# Mutating a minibinder against the EphA8 SAM domain

The target was the SAM domain of mouse Ephrin type-A receptor 8.

Target sequence: NGDLTVGDWLDSIRMGRYRDHFAAGGYSSLGMVLRMNAQDVRALGITLMGHQKKILGSIQTMRAQ

Starting binder sequence: SNKLTAEEVKEELASLYDSASKALEAKKSGKASSLDEEDEWVYEMFKTKEGIAKMRESEAAALRKEGVPEGDAILDEFIARYEKLLQ

Folding the sequences together gives this model.
């Protein structure tokens, strides 16, 4: 989709608290997010593993569309 | 708002348990090629007691920073469950 922002996506999975973490990592578009691997997600500084897992799982789901 | 609750933490730790159980079983049964990147990441963390202990340390610090009620007790209960997966 062309209109969904990184922030909108994060809100949709209740991870909006990490909007600034993604921005600080330079992930300004969902296209960039879709190319992230597990190492990239860990590097965001998100410390709760359940949150890292939810984010990575959502990325993988979006890729499979 | 974004305040993290004890119930959300329990749900997330239970989800990690399920993923770890699946990943460990896949490795044990020789079906590791079916694991996706998320499952591999979980496996690498949970395959040893040392990995679980490192996760416990990081998770505990994060839960205290977030002010999660009973966070240490909740975490300890799940750590025991994770460790049993290695038995």
């Amino acid at each position: 989709n062309g209109d969904l922002t990184v922030g909108d996506w994060l809100d949709s999975i209740r991870m909006g608290r990490y909007r600034d973490h993604f921005a600080a990592g330079g992930y300004s578009s969902l296209g960039m997010v879709l190319r992230m691997n597990a190492q990239d997600v860990r590097a965001l500084g998100i410390t709760l593993m359940g949150h890292q897992k939810k984010i990575l799982g959502s990325i993988q789901t979006m890729r499979a569309q | 708002s974004n305040k993290l609750t004890a119930e959300e933490v329990k749900e997330e730790l239970a989800s990690l348990y399920d993923s770890a159980s699946k990943a460990l079983e896949a490795k044990k049964s020789g079906k590791a090629s079916s694991l996706d990147e998320e499952d591999e990441w979980v496996y690498e963390m949970f395959k040893t007691k040392e990995g679980i202990a490192k996760m416990r340390e990081s998770e505990a610090a994060a839960l205290r920073k977030e002010g999660v009620p009973e966070g240490d007790a909740i975490l300890d209960e799940f750590i025991a469950r994770y460790e049993k997966l290695l038995q």

Every structure and effect described here is a computed prediction, unconfirmed by experiment.

## N2E+E38Q+M45L+A62L

The N2E+E38Q+M45L+A62L mutant was predicted to bind less tightly than the starting design, which remained the parent. Binder E38 had formed a salt bridge with target K53, while N2, M45 and A62 had touched target R17, M49 and L48, respectively. The mutant could not be placed reliably, and no single mutation could be blamed.

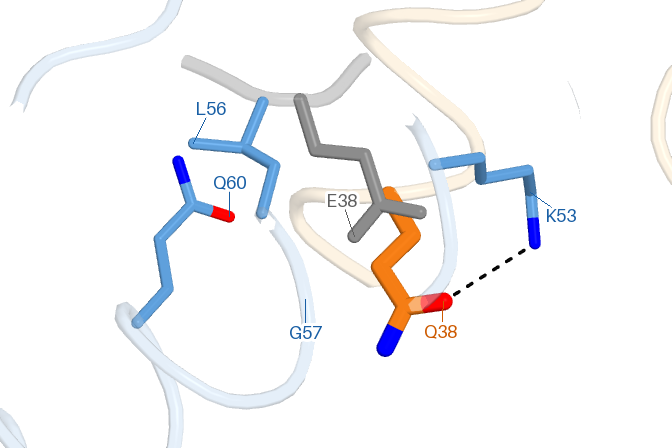
E38Q, with the old side chain in gray, the new one in orange, and target K53, L56, G57 and Q60 in blue. Dashes in these pictures mark polar contacts in a single prediction; the text follows the consensus of the predictions, so the two can differ.

## M55V

M55V would probably leave binding untouched, according to the prediction. The shorter valine in helix 3 still rested against target M49, which suggested that either hydrophobic side chain could serve there. The parent kept its methionine.

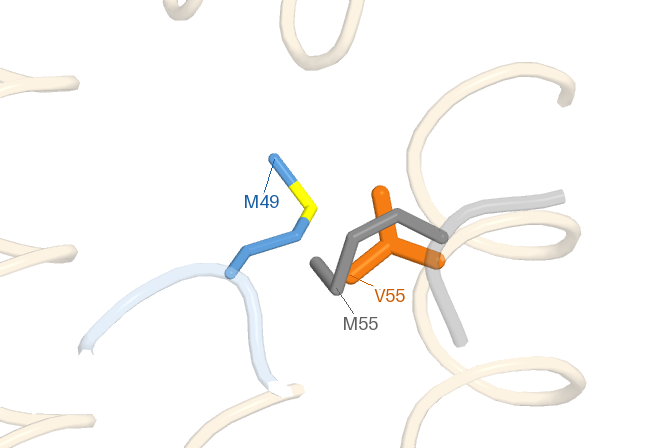
M55V beside target M49.

## S19Q+E37Q

S19Q+E37Q was a predicted step back from the parent and was dropped. Binder S19 had hydrogen-bonded to target K53, and E37 had engaged target N37, R63 and the A38 backbone. With no dependable structure for the mutant, it was unclear whether lengthening the serine or neutralizing the glutamate mattered more.

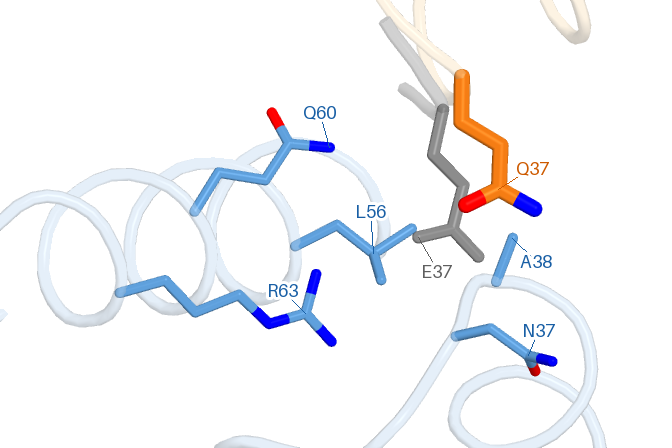
E37Q with target N37, A38, L56, Q60 and R63.

## F46Y

The computed binding of F46Y was judged equivalent to the parent's, and the mutation was not kept. The phenylalanine in helix 2 had leaned on target M49, whereas the more polar tyrosine only grazed it. Binder E59 gained contact with that methionine, perhaps compensating.

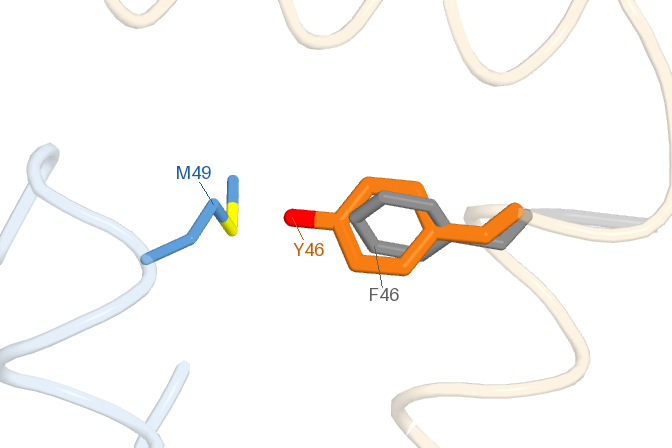
F46Y next to target M49.

## W41L

Predicted binding strength for W41L seemed level with the parent's. The tryptophan in helix 2 had spanned target A38, R42, M49, Q52 and K53, and leucine gave up A38 and K53 while holding the rest. The large ring therefore looked dispensable, although the parent retained it.

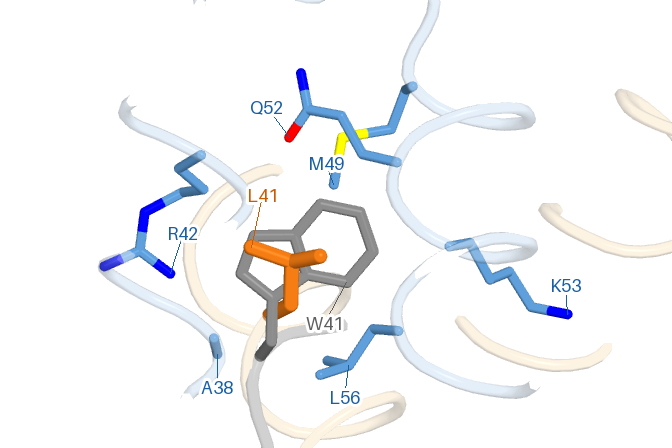
W41L among target A38, R42, M49, Q52 and K53.

## S15E+E37S

The S15E+E37S mutant was expected to bind about as tightly as the parent and was set aside. Binder position 15 traded a hydrogen bond to target K53 for a salt bridge with K54. The short S37 lost the contacts with target N37, A38 and R63 and merely brushed Q60. Gain and loss may have cancelled.

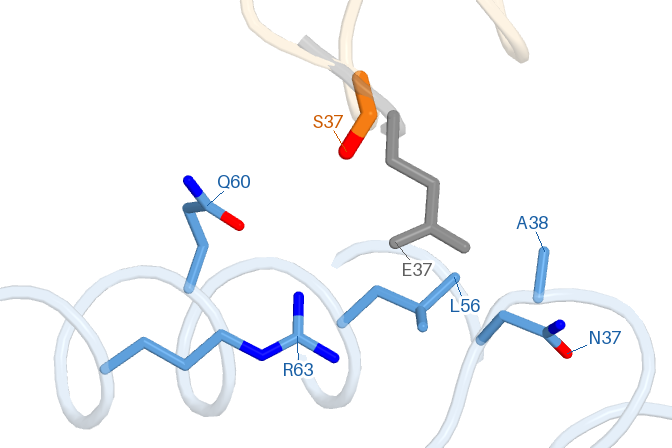
E37S with target N37, A38, Q60 and R63.

## E59P

With E59P, modelled binding was compromised, and the parent stood. The glutamate in helix 3 had lain against target L48 and hydrogen-bonded to the M49 backbone. Proline cannot offer that side-chain bond and tends to distort helices, and either defect could explain why no convincing complex emerged.

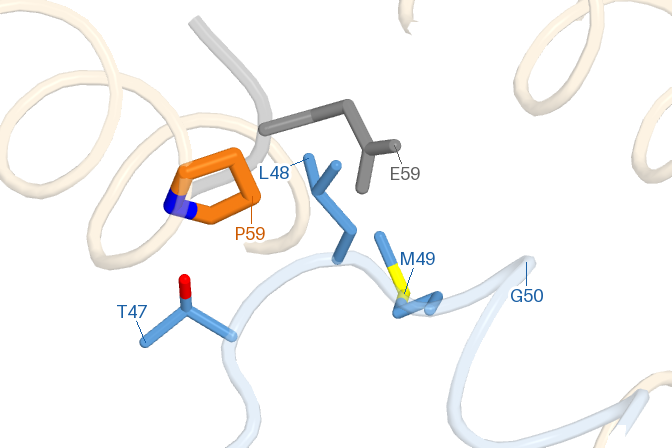
E59P facing target T47, L48, M49 and G50.

## L13F

L13F was a predicted improvement and became the parent. Neither leucine nor phenylalanine at this helix 1 position touched the target consistently, and the only other change was that binder W41 lost contact with target R42. The contacts did not explain the gain.

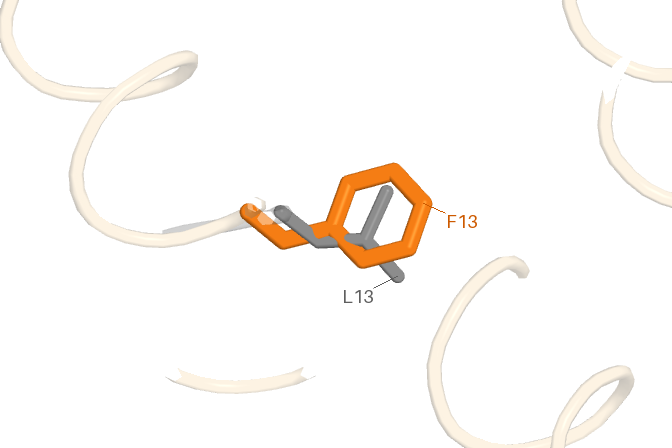
L13F, with no target residue near enough to be drawn.

## S19W+W41Y+V42W+F46V

Set against the new parent, S19W+W41Y+V42W+F46V was judged far worse in predicted binding and was discarded. Binder S19, W41 and V42 had all contacted target K53, while W41 and F46 had met target M49. Two new tryptophans may have crowded the lysine, but the mutant's position was too uncertain to tell.

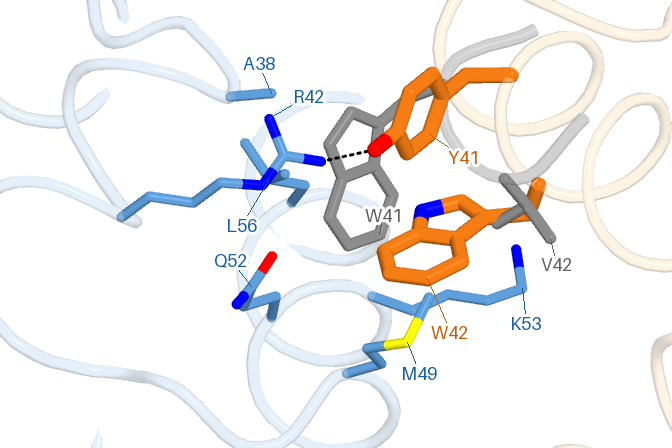
W41Y+V42W with target A38, R42, M49, Q52, K53 and L56.

## L16F

For L16F, computed affinity appeared level with the parent's. The larger ring in helix 1 kept the contacts with target M49 and K53 and reached G50, while binder N2 lost its backbone hydrogen bond to target R17. The added bulk brought no evident net benefit, and leucine stayed.

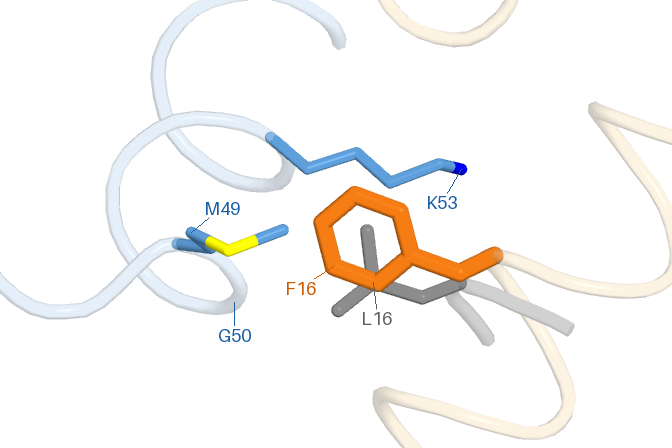
L16F against target M49, G50 and K53.

## E12L+E59M

The E12L+E59M mutant was predicted to bind far less tightly than the parent and was rejected. Binder E12 had touched target G50 and paired with K54, and E59 had bonded to the target's M49 backbone. Hydrophobic replacements presumably forfeited both polar interactions, though no reliable binding mode was found.

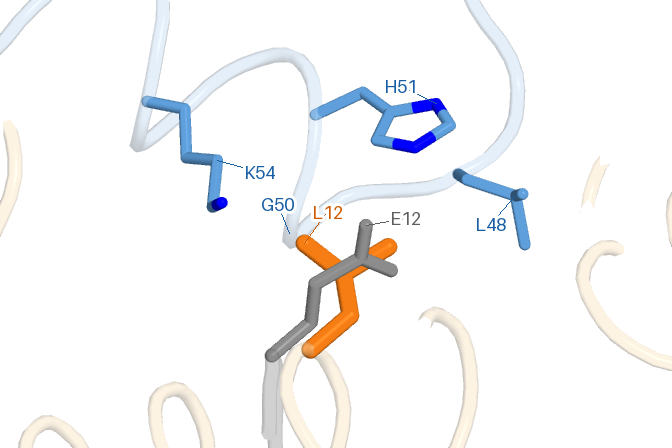
E12L near target L48, G50, H51 and K54.

## E38L+E59V

E38L+E59V would be expected to compromise binding severely, so it was not adopted. Leucine could not reproduce the salt bridge from binder E38 to target K53, nor valine the hydrogen bond from E59 to target M49. The mutant had no well-defined placement, and the two effects could not be separated.

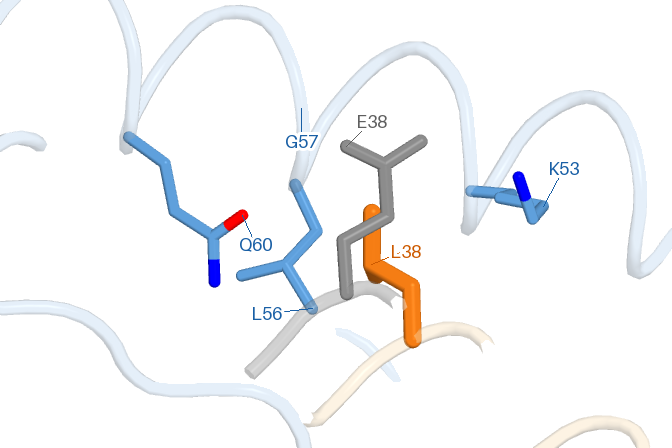
E38L beside target K53, L56, G57 and Q60.

## E59L

E59L alone was a large regression in predicted binding, leaving the parent unchanged. Leucine might in principle have nestled against target L48 and M49 as glutamate had, yet no credible complex formed. The likely missing piece was a polar tip to satisfy the target's M49 backbone.

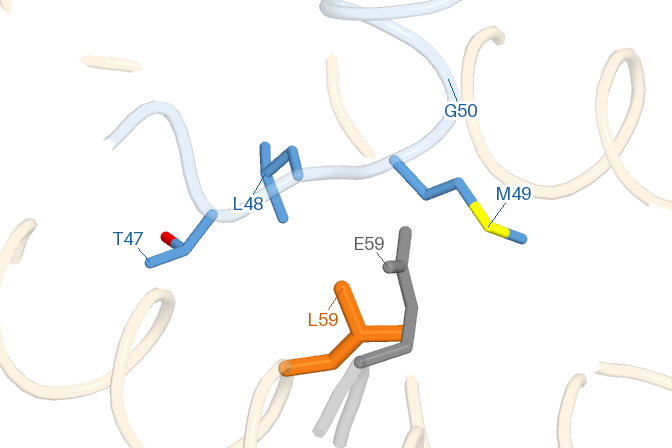
E59L facing target T47, L48, M49 and G50.

## E12A+E59K

The modelled binding of E12A+E59K was judged far worse than the parent's, and it too was dropped. Alanine removed the charge that had paired with target K54. Lysine, though long and polar, cannot accept a hydrogen bond as E59 presumably had from the target's M49 backbone. The mutant's own contacts remained unresolved.

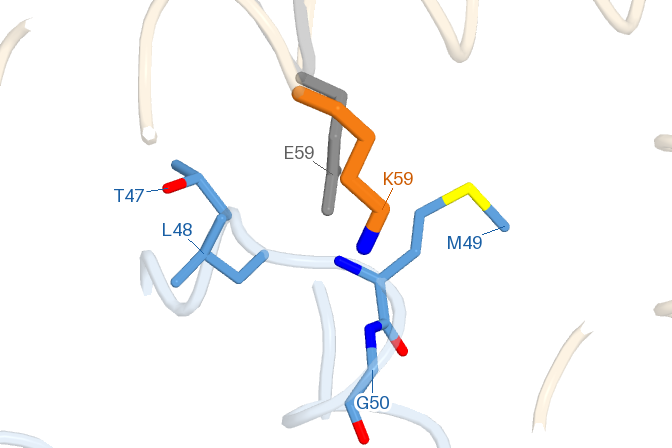
E59K laid onto the earlier design's pose, with target T47, L48, M49 and G50.

## S15D+S58E

Predicted affinity for S15D+S58E seemed higher than for the parent, and both mutations were carried forward. Binder S58 in helix 3 had made no steady contact, but the longer, acidic glutamate formed a salt bridge with target R42. D15 only skimmed target K53, to which the serine had hydrogen-bonded. The new salt bridge was a plausible contributor, but neither mutation was tested alone.

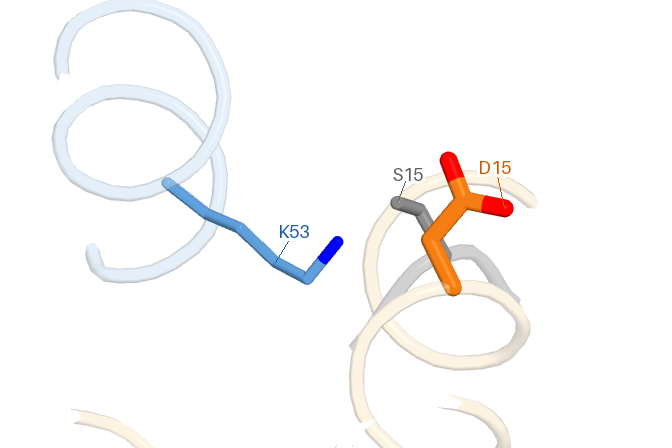
S15D beside target K53.

## D36A+E38Y+W41M+E59Q

The D36A+E38Y+W41M+E59Q mutant was computed to bind more tightly than the parent and replaced it. Binder Y38 gave up the salt bridge to target K53 but lay across Q52, K53 and L56, hydrogen-bonding to Q52 and the M49 backbone. M41 touched only target A38, so the tyrosine apparently took over surface that the tryptophan had vacated.

Binder Q59 kept the bond to the target's M49 backbone and added one to that of T47, as suits an amide that can both accept and donate. In the loop, A36 largely withdrew from target Q60. The gain belonged to the four mutations together.

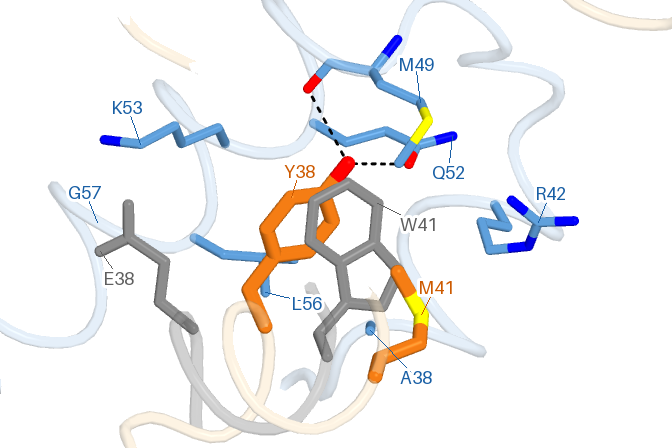
E38Y+W41M among target A38, R42, M49, Q52, K53 and L56.

## E58G+Q59R

Making E58G+Q59R would, by prediction, badly weaken binding, and the parent was retained. Glycine removed the partner of target R42 and may have loosened helix 3. Arginine, a donor only, seemed a poor substitute for the amide bonded to the target's T47 and M49 backbone. No trustworthy structure was available to check either idea.

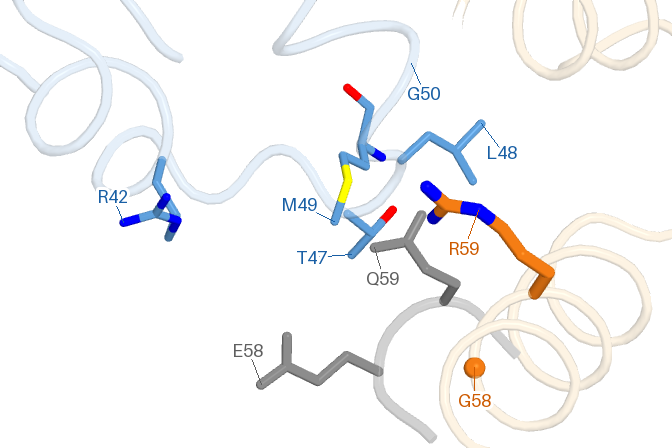
E58G+Q59R with target R42, T47, L48, M49 and G50.

## E37R+Y38R

E37R+Y38R was a steep predicted decline from the parent and was not kept. Binder R37 left target N37 and A38 and made only glancing contact with G57, Q60 and T61. R38 lost the tyrosine's hydrogen bonds and lay against target K53 and K54, where like charges probably repelled.

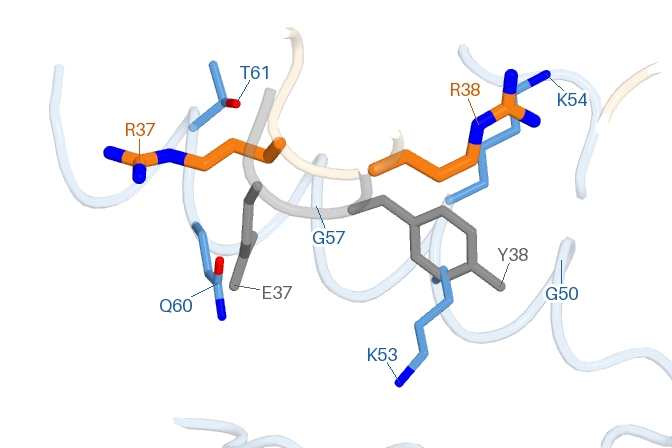
E37R+Y38R, with the old binder laid onto the new pose, near target K53, K54, G57, Q60 and T61.

## L35I+M41F

L35I+M41F was judged better than the parent in predicted binding and was adopted. Binder F41 covered target A38, Q39 and R42, where methionine had reached only A38, and loop position 35 still made no steady contact. Binder D15 and E37 also gained salt bridges with target K53 and R63, respectively. The ring may have filled the space beside Y38 better, though its effect was not isolated from L35I.

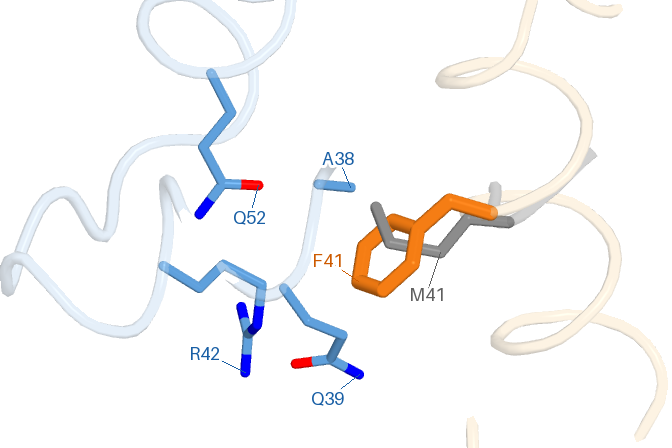
M41F against target A38, Q39, R42 and Q52.

## L13F+S15D+L35I+D36A+E38Y+W41F+S58E+E59Q

That last mutant, carrying these eight changes from the start, was the best overall. It was predicted to bind far better than the starting design, with a confidently modelled interface.

Final binder sequence: SNKLTAEEVKEEFADLYDSASKALEAKKSGKASSIAEYDEFVYEMFKTKEGIAKMREEQAAALRKEGVPEGDAILDEFIARYEKLLQ

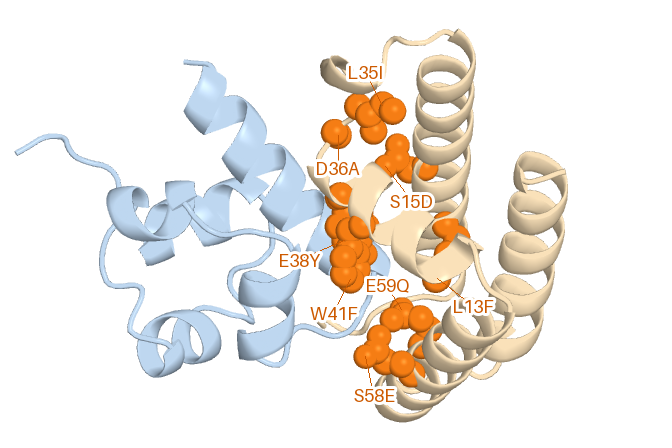
The whole final complex, with the target in pale blue, the binder in pale orange and the side chains that differ from the start as orange spheres.

## What the predictions favored

The predictions favored a binder that surrounded target L48 and M49 with hydrophobic side chains, here L16, V42, M55, A62 and L63, while hydrogen-bonding to the adjacent backbone. Binder position 59 was the clearest requirement: glutamate or glutamine served, apparently by accepting a bond from target M49. On helix 2, the favored pairing was tyrosine at 38, bonding to target M49 and Q52, with a hydrophobic residue at 41, phenylalanine in the best design.

Around this core, acidic binder residues met basic target ones: E12 with K54, D15 with K53, E37 with R63, E58 with R42 and E66 with R17. Their individual worth was not established. Phenylalanine at binder position 13 helped without any steady target contact.

The predictions argued most directly against proline or leucine at binder position 59. From combined mutations only, they also argued against other hydrophobic or basic residues there, arginines at 37 and 38, tryptophans at 19 and 42, and removing the acids at 12 and 58.